# Side-chain requirements of a minibinder against YwnH

The starting design is a helical minibinder of 78 residues, modelled with its first two helices against the putative phosphinothricin acetyltransferase YwnH. All structures and changes in binding described here come from computation, not experiment.

Target sequence: MIQIQAMLPLHAADVLAIYEEGLATGQATFTTQVPSWAEWDGSHLLHSRLVALEEERVLGWAALSAVSARHCYRGVAELSLYIEASRRGQGLGQLLLEHLIKESEANGIWTLQSSTFPENRASLRLQKRWGFREIGYRERIARLQGVWRNTLLLERRSPVVGAV

Starting binder sequence: LSYTREDARRIDREAFEVVKKLAADPNYSAEDFDLAVRAAVLIHRLEVYHRNPGRRSPETLERLIEFYLRKLEEVASR

Here is the predicted structure of the unmutated complex.
Amino acid sequence: MIQIQAMLPLHAADVLAIYEEGLATGQATFTTQVPSWAEWDGSHLLHSRLVALEEERVLGWAALSAVSARHCYRGVAELSLYIEASRRGQGLGQLLLEHLIKESEANGIWTLQSSTFPENRASLRLQKRWGFREIGYRERIARLQGVWRNTLLLERRSPVVGAV
Amino acid sequence: LSYTREDARRIDREAFEVVKKLAADPNYSAEDFDLAVRAAVLIHRLEVYHRNPGRRSPETLERLIEFYLRKLEEVASR
């Protein structure tokens, strides 16, 4: 049985191991490039940190980061969602995203944003099913491993937080 | 240094238990926790290597693992 639970410090190593796997995209990274837990912890909001568990095994995680330090954007967050490579395509992304949306709204987030590669059609379909819309195509916005990458910026406005 | 698949699984579990112990102990330093987490992630790469050779040079990984295993033993003994 898969359960979504709050991320705890004891999950830190699994979170970073899954994160590194997702960032590597099949190529070796520099051996000292894995962020410390303090760096990861300081760059993500303290609420809306979730793990997908099968017994004690972490299969994936989701968390939020601030879009801006300005007070008027406190309710806008960018999501990160990562699934262990061997468990992708099994509905874990939907389960994490559903819970993340609910947790984010409970904590006052009125807008979620994501950056998604246009080639990742499964992620785009999932996000759109859960109310995300494309708000921009970003041409050659970043250079990863010597290759210029495009991204789609997606956004979901909560229908309940800040409705009035 | 040559780690069997069984060795890799054992030390991976041991590294996770150190992280879990430190997470439950209010008297540890944040520096010790960060070291333990980093060591656990690197040690986990050895287990991944035994499943999918070619993600990283095994010689470089083994040297890093030796360094971090010693650091984990120091932290665990405090």

From binder helix 1, Phe16 rests on target Asp14, and Ala23 on target Pro9 and Leu10. From helix 2, Phe33, Val37 and Val41 cover a nonpolar patch formed by target Pro9, Ala12, Ala13, Leu16 and Trp37. Polar contacts flank this patch: binder Asp34 hydrogen-bonds to the backbone of target Ala38, and binder Arg45 forms a salt bridge with target Glu20.

## 1. D34Q

With D34Q in helix 2, computed binding goes down sharply. The original aspartate lies against target Ala38 and bonds to its backbone near the start of a helix, where negative charge is generally favorable. The variant cannot be placed reliably on the target, perhaps because glutamine is neutral and longer.

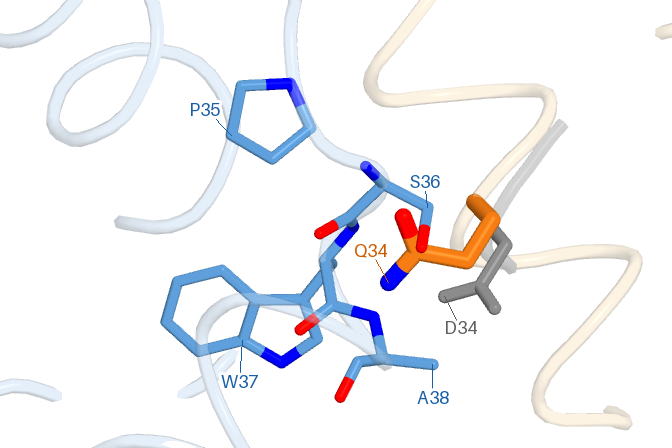
D34Q overlaid on the earlier pose, with the old side chain in gray, the new one in orange and target Pro35, Ser36, Trp37 and Ala38 in blue. These views use one predicted model apiece and draw its polar contacts as dashes; some don't hold up in repeat predictions, and the text doesn't count them.

## 2. L42P

Predicted affinity is much lower with L42P. Binder Leu42 has no stable contact with the target, but it adjoins Val41 in helix 2. Proline lacks the amide hydrogen that a helix needs and probably distorts this binding segment, which would explain why no dependable complex emerges.

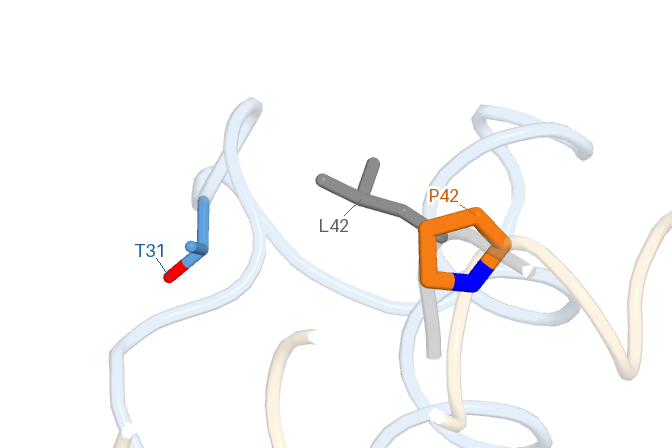
L42P, shown with target Thr31.

## 3. A23L

A23L in helix 1 makes computed binding go down steeply. The alanine methyl group fits against target Pro9 and Leu10, whereas leucine leaves the binding mode uncertain. Although these neighbors are nonpolar, there may be too little room for a larger side chain.

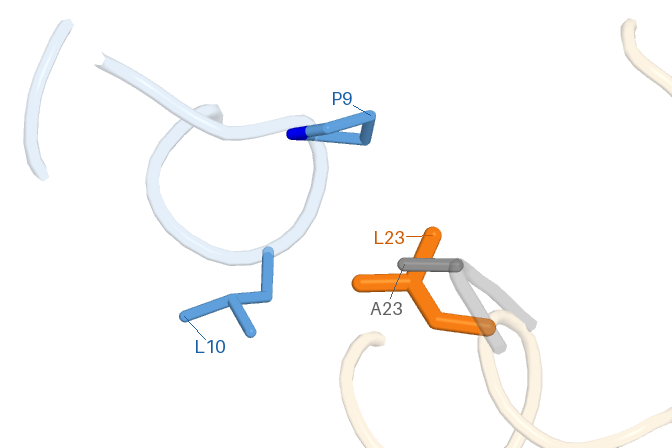
A23L beside target Pro9 and Leu10.

## 4. F33Y

The helix 2 mutation F33Y gives far lower predicted affinity. Binder Phe33 sits among target Pro9, Ala12 and Trp37, and the tyrosine variant has no well-defined placement. Its added hydroxyl may crowd this site or become buried without a hydrogen-bond partner.

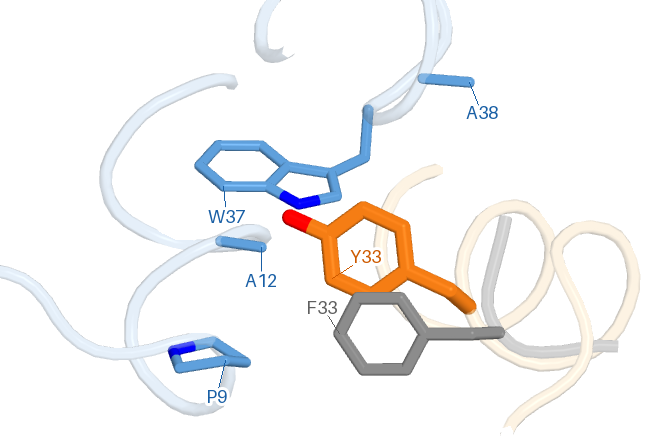
F33Y superimposed on the earlier pose, with target Pro9, Ala12, Trp37 and Ala38.

## 5. R56Y

Computed binding goes down greatly when R56Y is made in a binder loop. Arg56 holds no persistent target contact, and the variant's position on the target is unresolved. The contacts do not explain the cost of this exchange of a charged side chain for an aromatic one.

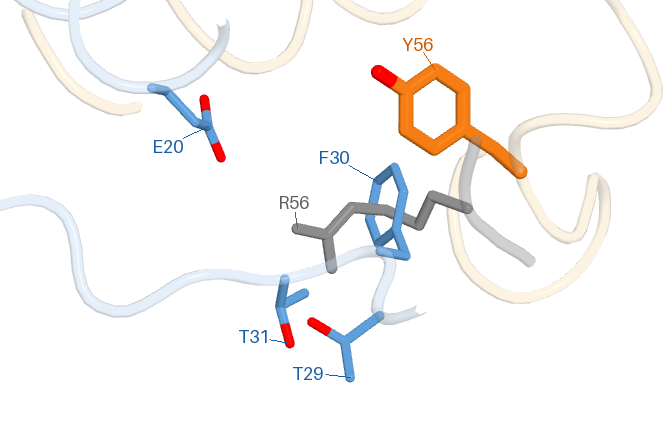
R56Y, shown with target Glu20, Thr29, Phe30 and Thr31.

## 6. L64V

For L64V in helix 3, predicted affinity is lower. Binder Leu64 does not consistently touch the target, yet the variant docks unreliably. The effect may be indirect, since valine is smaller and less suited to helices and could weaken the fold behind the binding face.

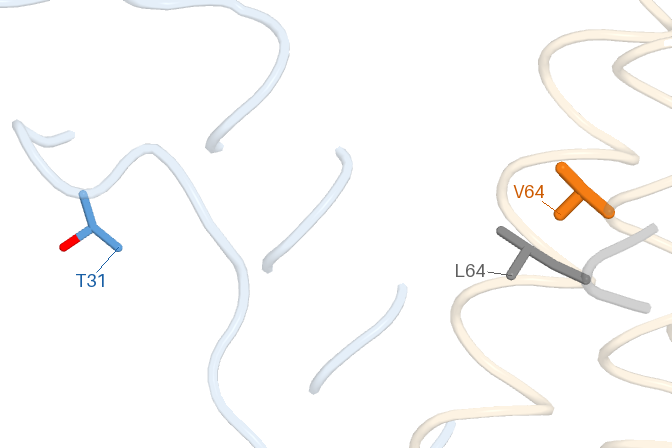
L64V, shown with target Thr31.

## 7. A40D

A40D leaves predicted affinity far lower. Binder Ala40, in helix 2, only grazes target Ala13, and with aspartate no trustworthy arrangement is found. A carboxylate here would plausibly lose water beside a nonpolar surface and be repelled by nearby target Asp14.

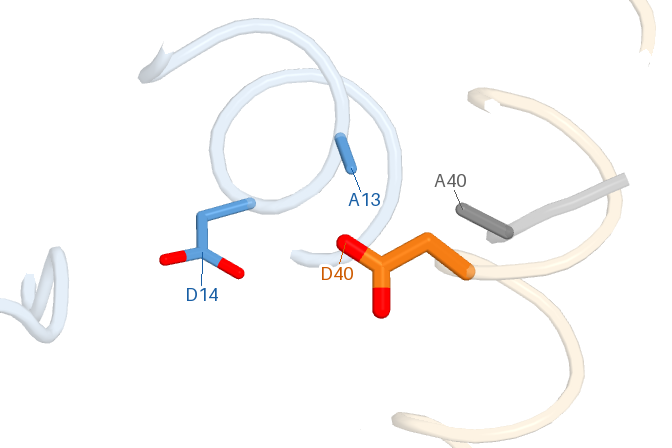
A40D near target Ala13 and Asp14.

## 8. V37E

On introducing V37E, computed binding goes down by a wide margin. Binder Val37 occupies the middle of the nonpolar face of helix 2, touching target Ala12, Ala13 and Trp37. None of these can neutralize a buried glutamate, a likely reason that the variant lacks a clear binding mode.

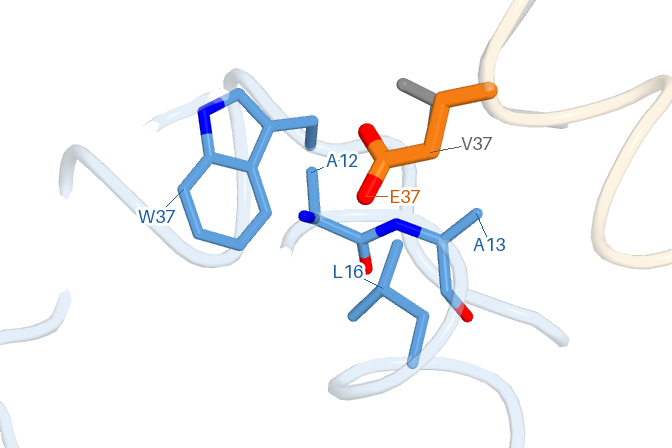
V37E overlaid on the earlier pose, with target Ala12, Ala13, Leu16 and Trp37.

## 9. D34F

Predicted affinity is much lower for D34F. Phenylalanine has neither the aspartate's charge nor its ability to hydrogen-bond to the backbone of target Ala38, and the modelled complex becomes uncertain. Together with D34Q, this suggests that a small acidic group suits the site better than a longer amide or a nonpolar ring.

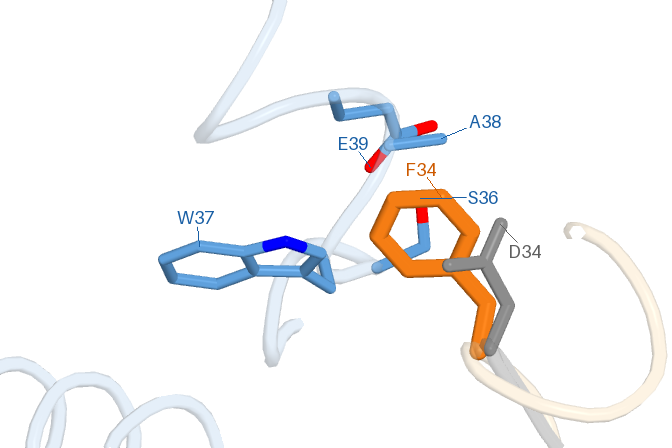
D34F superimposed on the earlier pose, with target Ser36, Trp37, Ala38 and Glu39.

## 10. F33I

With F33I, computed binding goes down strongly. Isoleucine is hydrophobic, but its branched shape probably cannot span target Pro9, Ala12 and Trp37 as the flat ring does, and its contacts cannot be assigned. Since tyrosine also fares poorly, the site appears to select for both shape and nonpolar character.

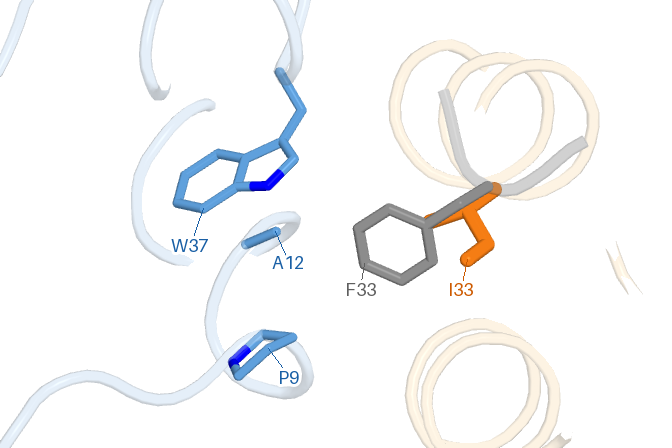
F33I beside target Pro9, Ala12 and Trp37.

## 11. R38G

The R38G variant has lower predicted affinity. Binder Arg38 has no lasting partner on the target, so no lost contact accounts for the variant's doubtful placement. Glycine favors a flexible backbone and may loosen helix 2 immediately beside binder Val37.

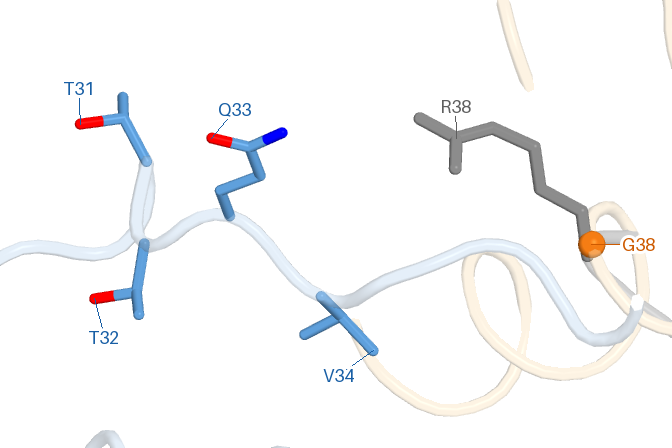
R38G, shown with target Thr31, Thr32, Gln33 and Val34.

## 12. H44T

Computed binding goes down sharply with H44T in helix 2. The histidine makes only marginal contact with target Ala17, and the threonine variant cannot be docked with confidence. So light a contact hardly explains the loss, though threonine's shorter reach and weaker helix preference may contribute.

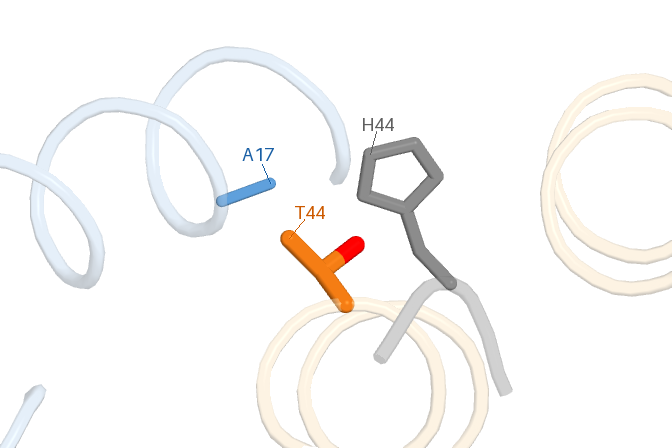
H44T near target Ala17.

## 13. A23F

A23F results in far lower predicted affinity. A bulky ring replaces the small side chain that meets target Pro9 and Leu10, and the binder's orientation becomes unclear. As with leucine, crowding is the likely cause. The starting design remains the best design so far, with no mutation retained.

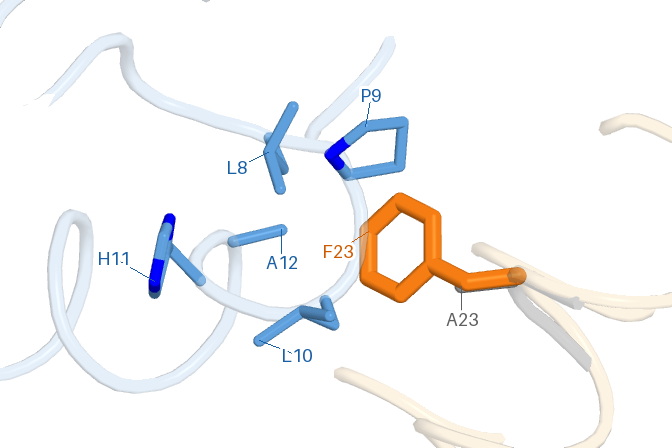
A23F overlaid on the earlier pose, with target Leu8 through Ala12.

## 14. L42I

With L42I, computed binding goes up sharply. Neither leucine nor isoleucine keeps a stable target contact at this helix 2 position, and the new interactions arise elsewhere. Binder Val41 now meets target Ala17, and binder Arg51 forms a salt bridge with target Glu21.

Unlike proline, isoleucine preserves the backbone hydrogen bonding, and its different branching may adjust how the helix lies along the target. This variant becomes the best design so far, and L42I is carried forward.

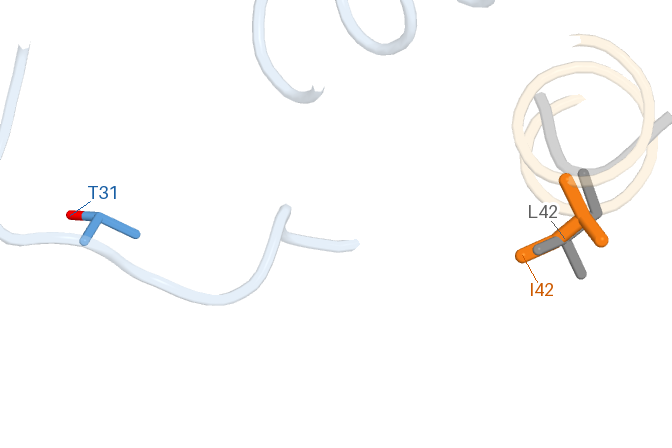
L42I, shown with target Thr31.

## 15. H44R

Adding H44R makes predicted affinity much higher than with L42I alone. In that background binder His44 rests against target Ala17. Arginine keeps this contact and adds a salt bridge to target Asp14, although it also approaches the positive charge of target Arg57. Its long aliphatic stem and charged tip seem well suited to crossing a small nonpolar residue to reach a carboxylate.

The contacts of helix 1 change too. Binder Asp12 gains a salt bridge with target Arg57, while binder Arg13 comes near that same like-charged residue. Binder Phe16 leaves target Ala13 and Asp14 and meets Leu10, and binder Val19 loses contact with target Ala13. The new pairings apparently outweigh the repulsions and lost packing, and L42I/H44R becomes the best design so far.

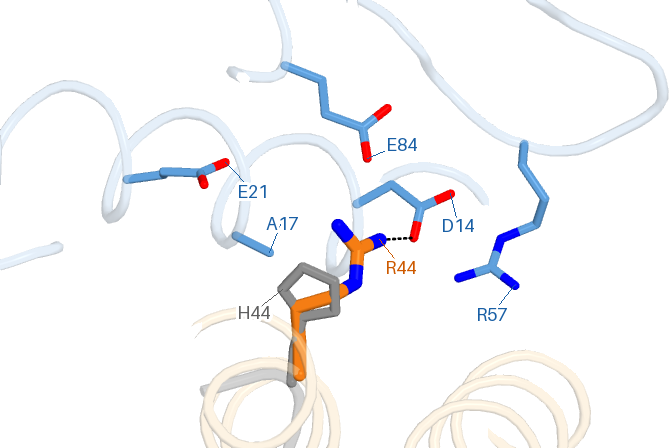
H44R, shown with target Asp14, Ala17, Glu21, Arg57 and Glu84.

## 16. D34N

When D34N is added to L42I/H44R, computed binding goes down steeply. In the best design so far, binder Asp34 touches target Ala38 without the backbone hydrogen bond seen at the start. Asparagine keeps the contact and restores that bond. Farther away, however, the salt bridge between binder Asp12 and target Arg57 disappears, as does the packing of binder Phe16 on target Glu56. Binder Arg13 also ceases to lie near target Arg57.

The hydrogen bond is evidently not sufficient. All three replacements tried at position 34 remove a negative charge, and asparagine does so with little change in size, which points to charge as the important property. The mutation is not kept.

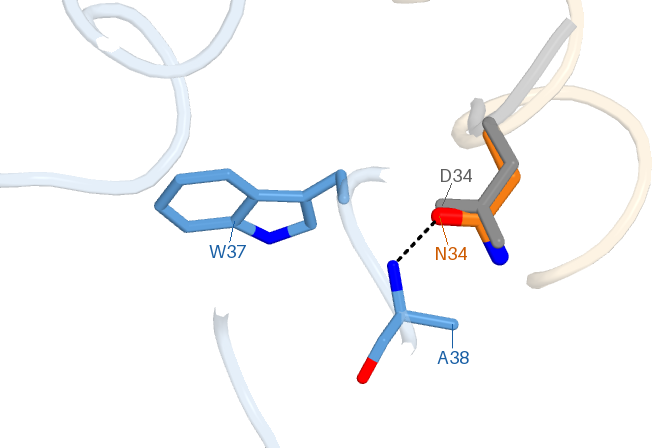
D34N beside target Trp37 and Ala38.

## The final design and the target's preferences

The best design overall is L42I/H44R, with a confidently modelled interface and far higher predicted affinity than the starting design.

Final binder sequence: LSYTREDARRIDREAFEVVKKLAADPNYSAEDFDLAVRAAVIIRRLEVYHRNPGRRSPETLERLIEFYLRKLEEVASR

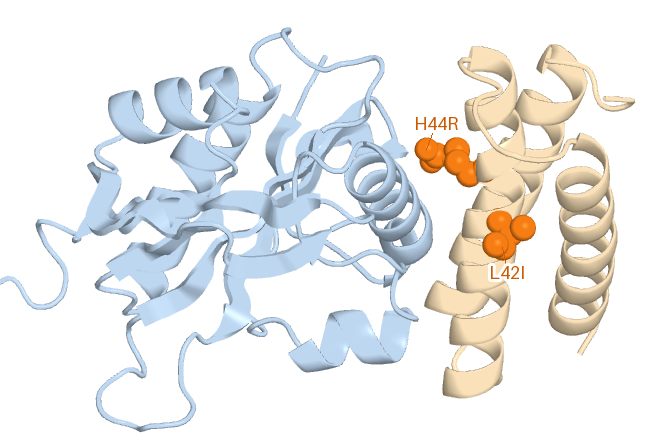
The final complex, with the target in pale blue, the binder in pale orange and the side chains introduced by L42I/H44R as orange spheres.

The predictions favor a closely fitted nonpolar center. On the binder, this means phenylalanine at position 33 against target Pro9, Ala12 and Trp37, a small alanine at 23 against target Pro9 and Leu10, and nonpolar side chains at 37 and 41 over target Ala13 and its neighbors. Binder Phe16 and Val19 add cover on target Leu10, while isoleucine at 42 appears to help indirectly.

Around this center, the predictions favor complementary charges, most clearly arginine at 44 for target Asp14 and aspartate at 34 beside target Ala38. The final model also pairs binder Arg45 and Arg51 with target Glu20 and Glu21, binder Arg13 and Lys20 with target Glu56, and binder Asp12 with target Arg57, although no variant tests these pairs directly.

The changes to avoid, by these predictions, are added bulk at binder position 23, a hydroxyl or branched aliphatic replacement at 33, loss of charge at 34, acids at 37 or 40, and poor helix formers in helix 2, such as Gly38, Pro42 or Thr44. Binder Arg56 and Leu64 are also preferred to the replacements tried, so a residue without a target contact is not necessarily free to change.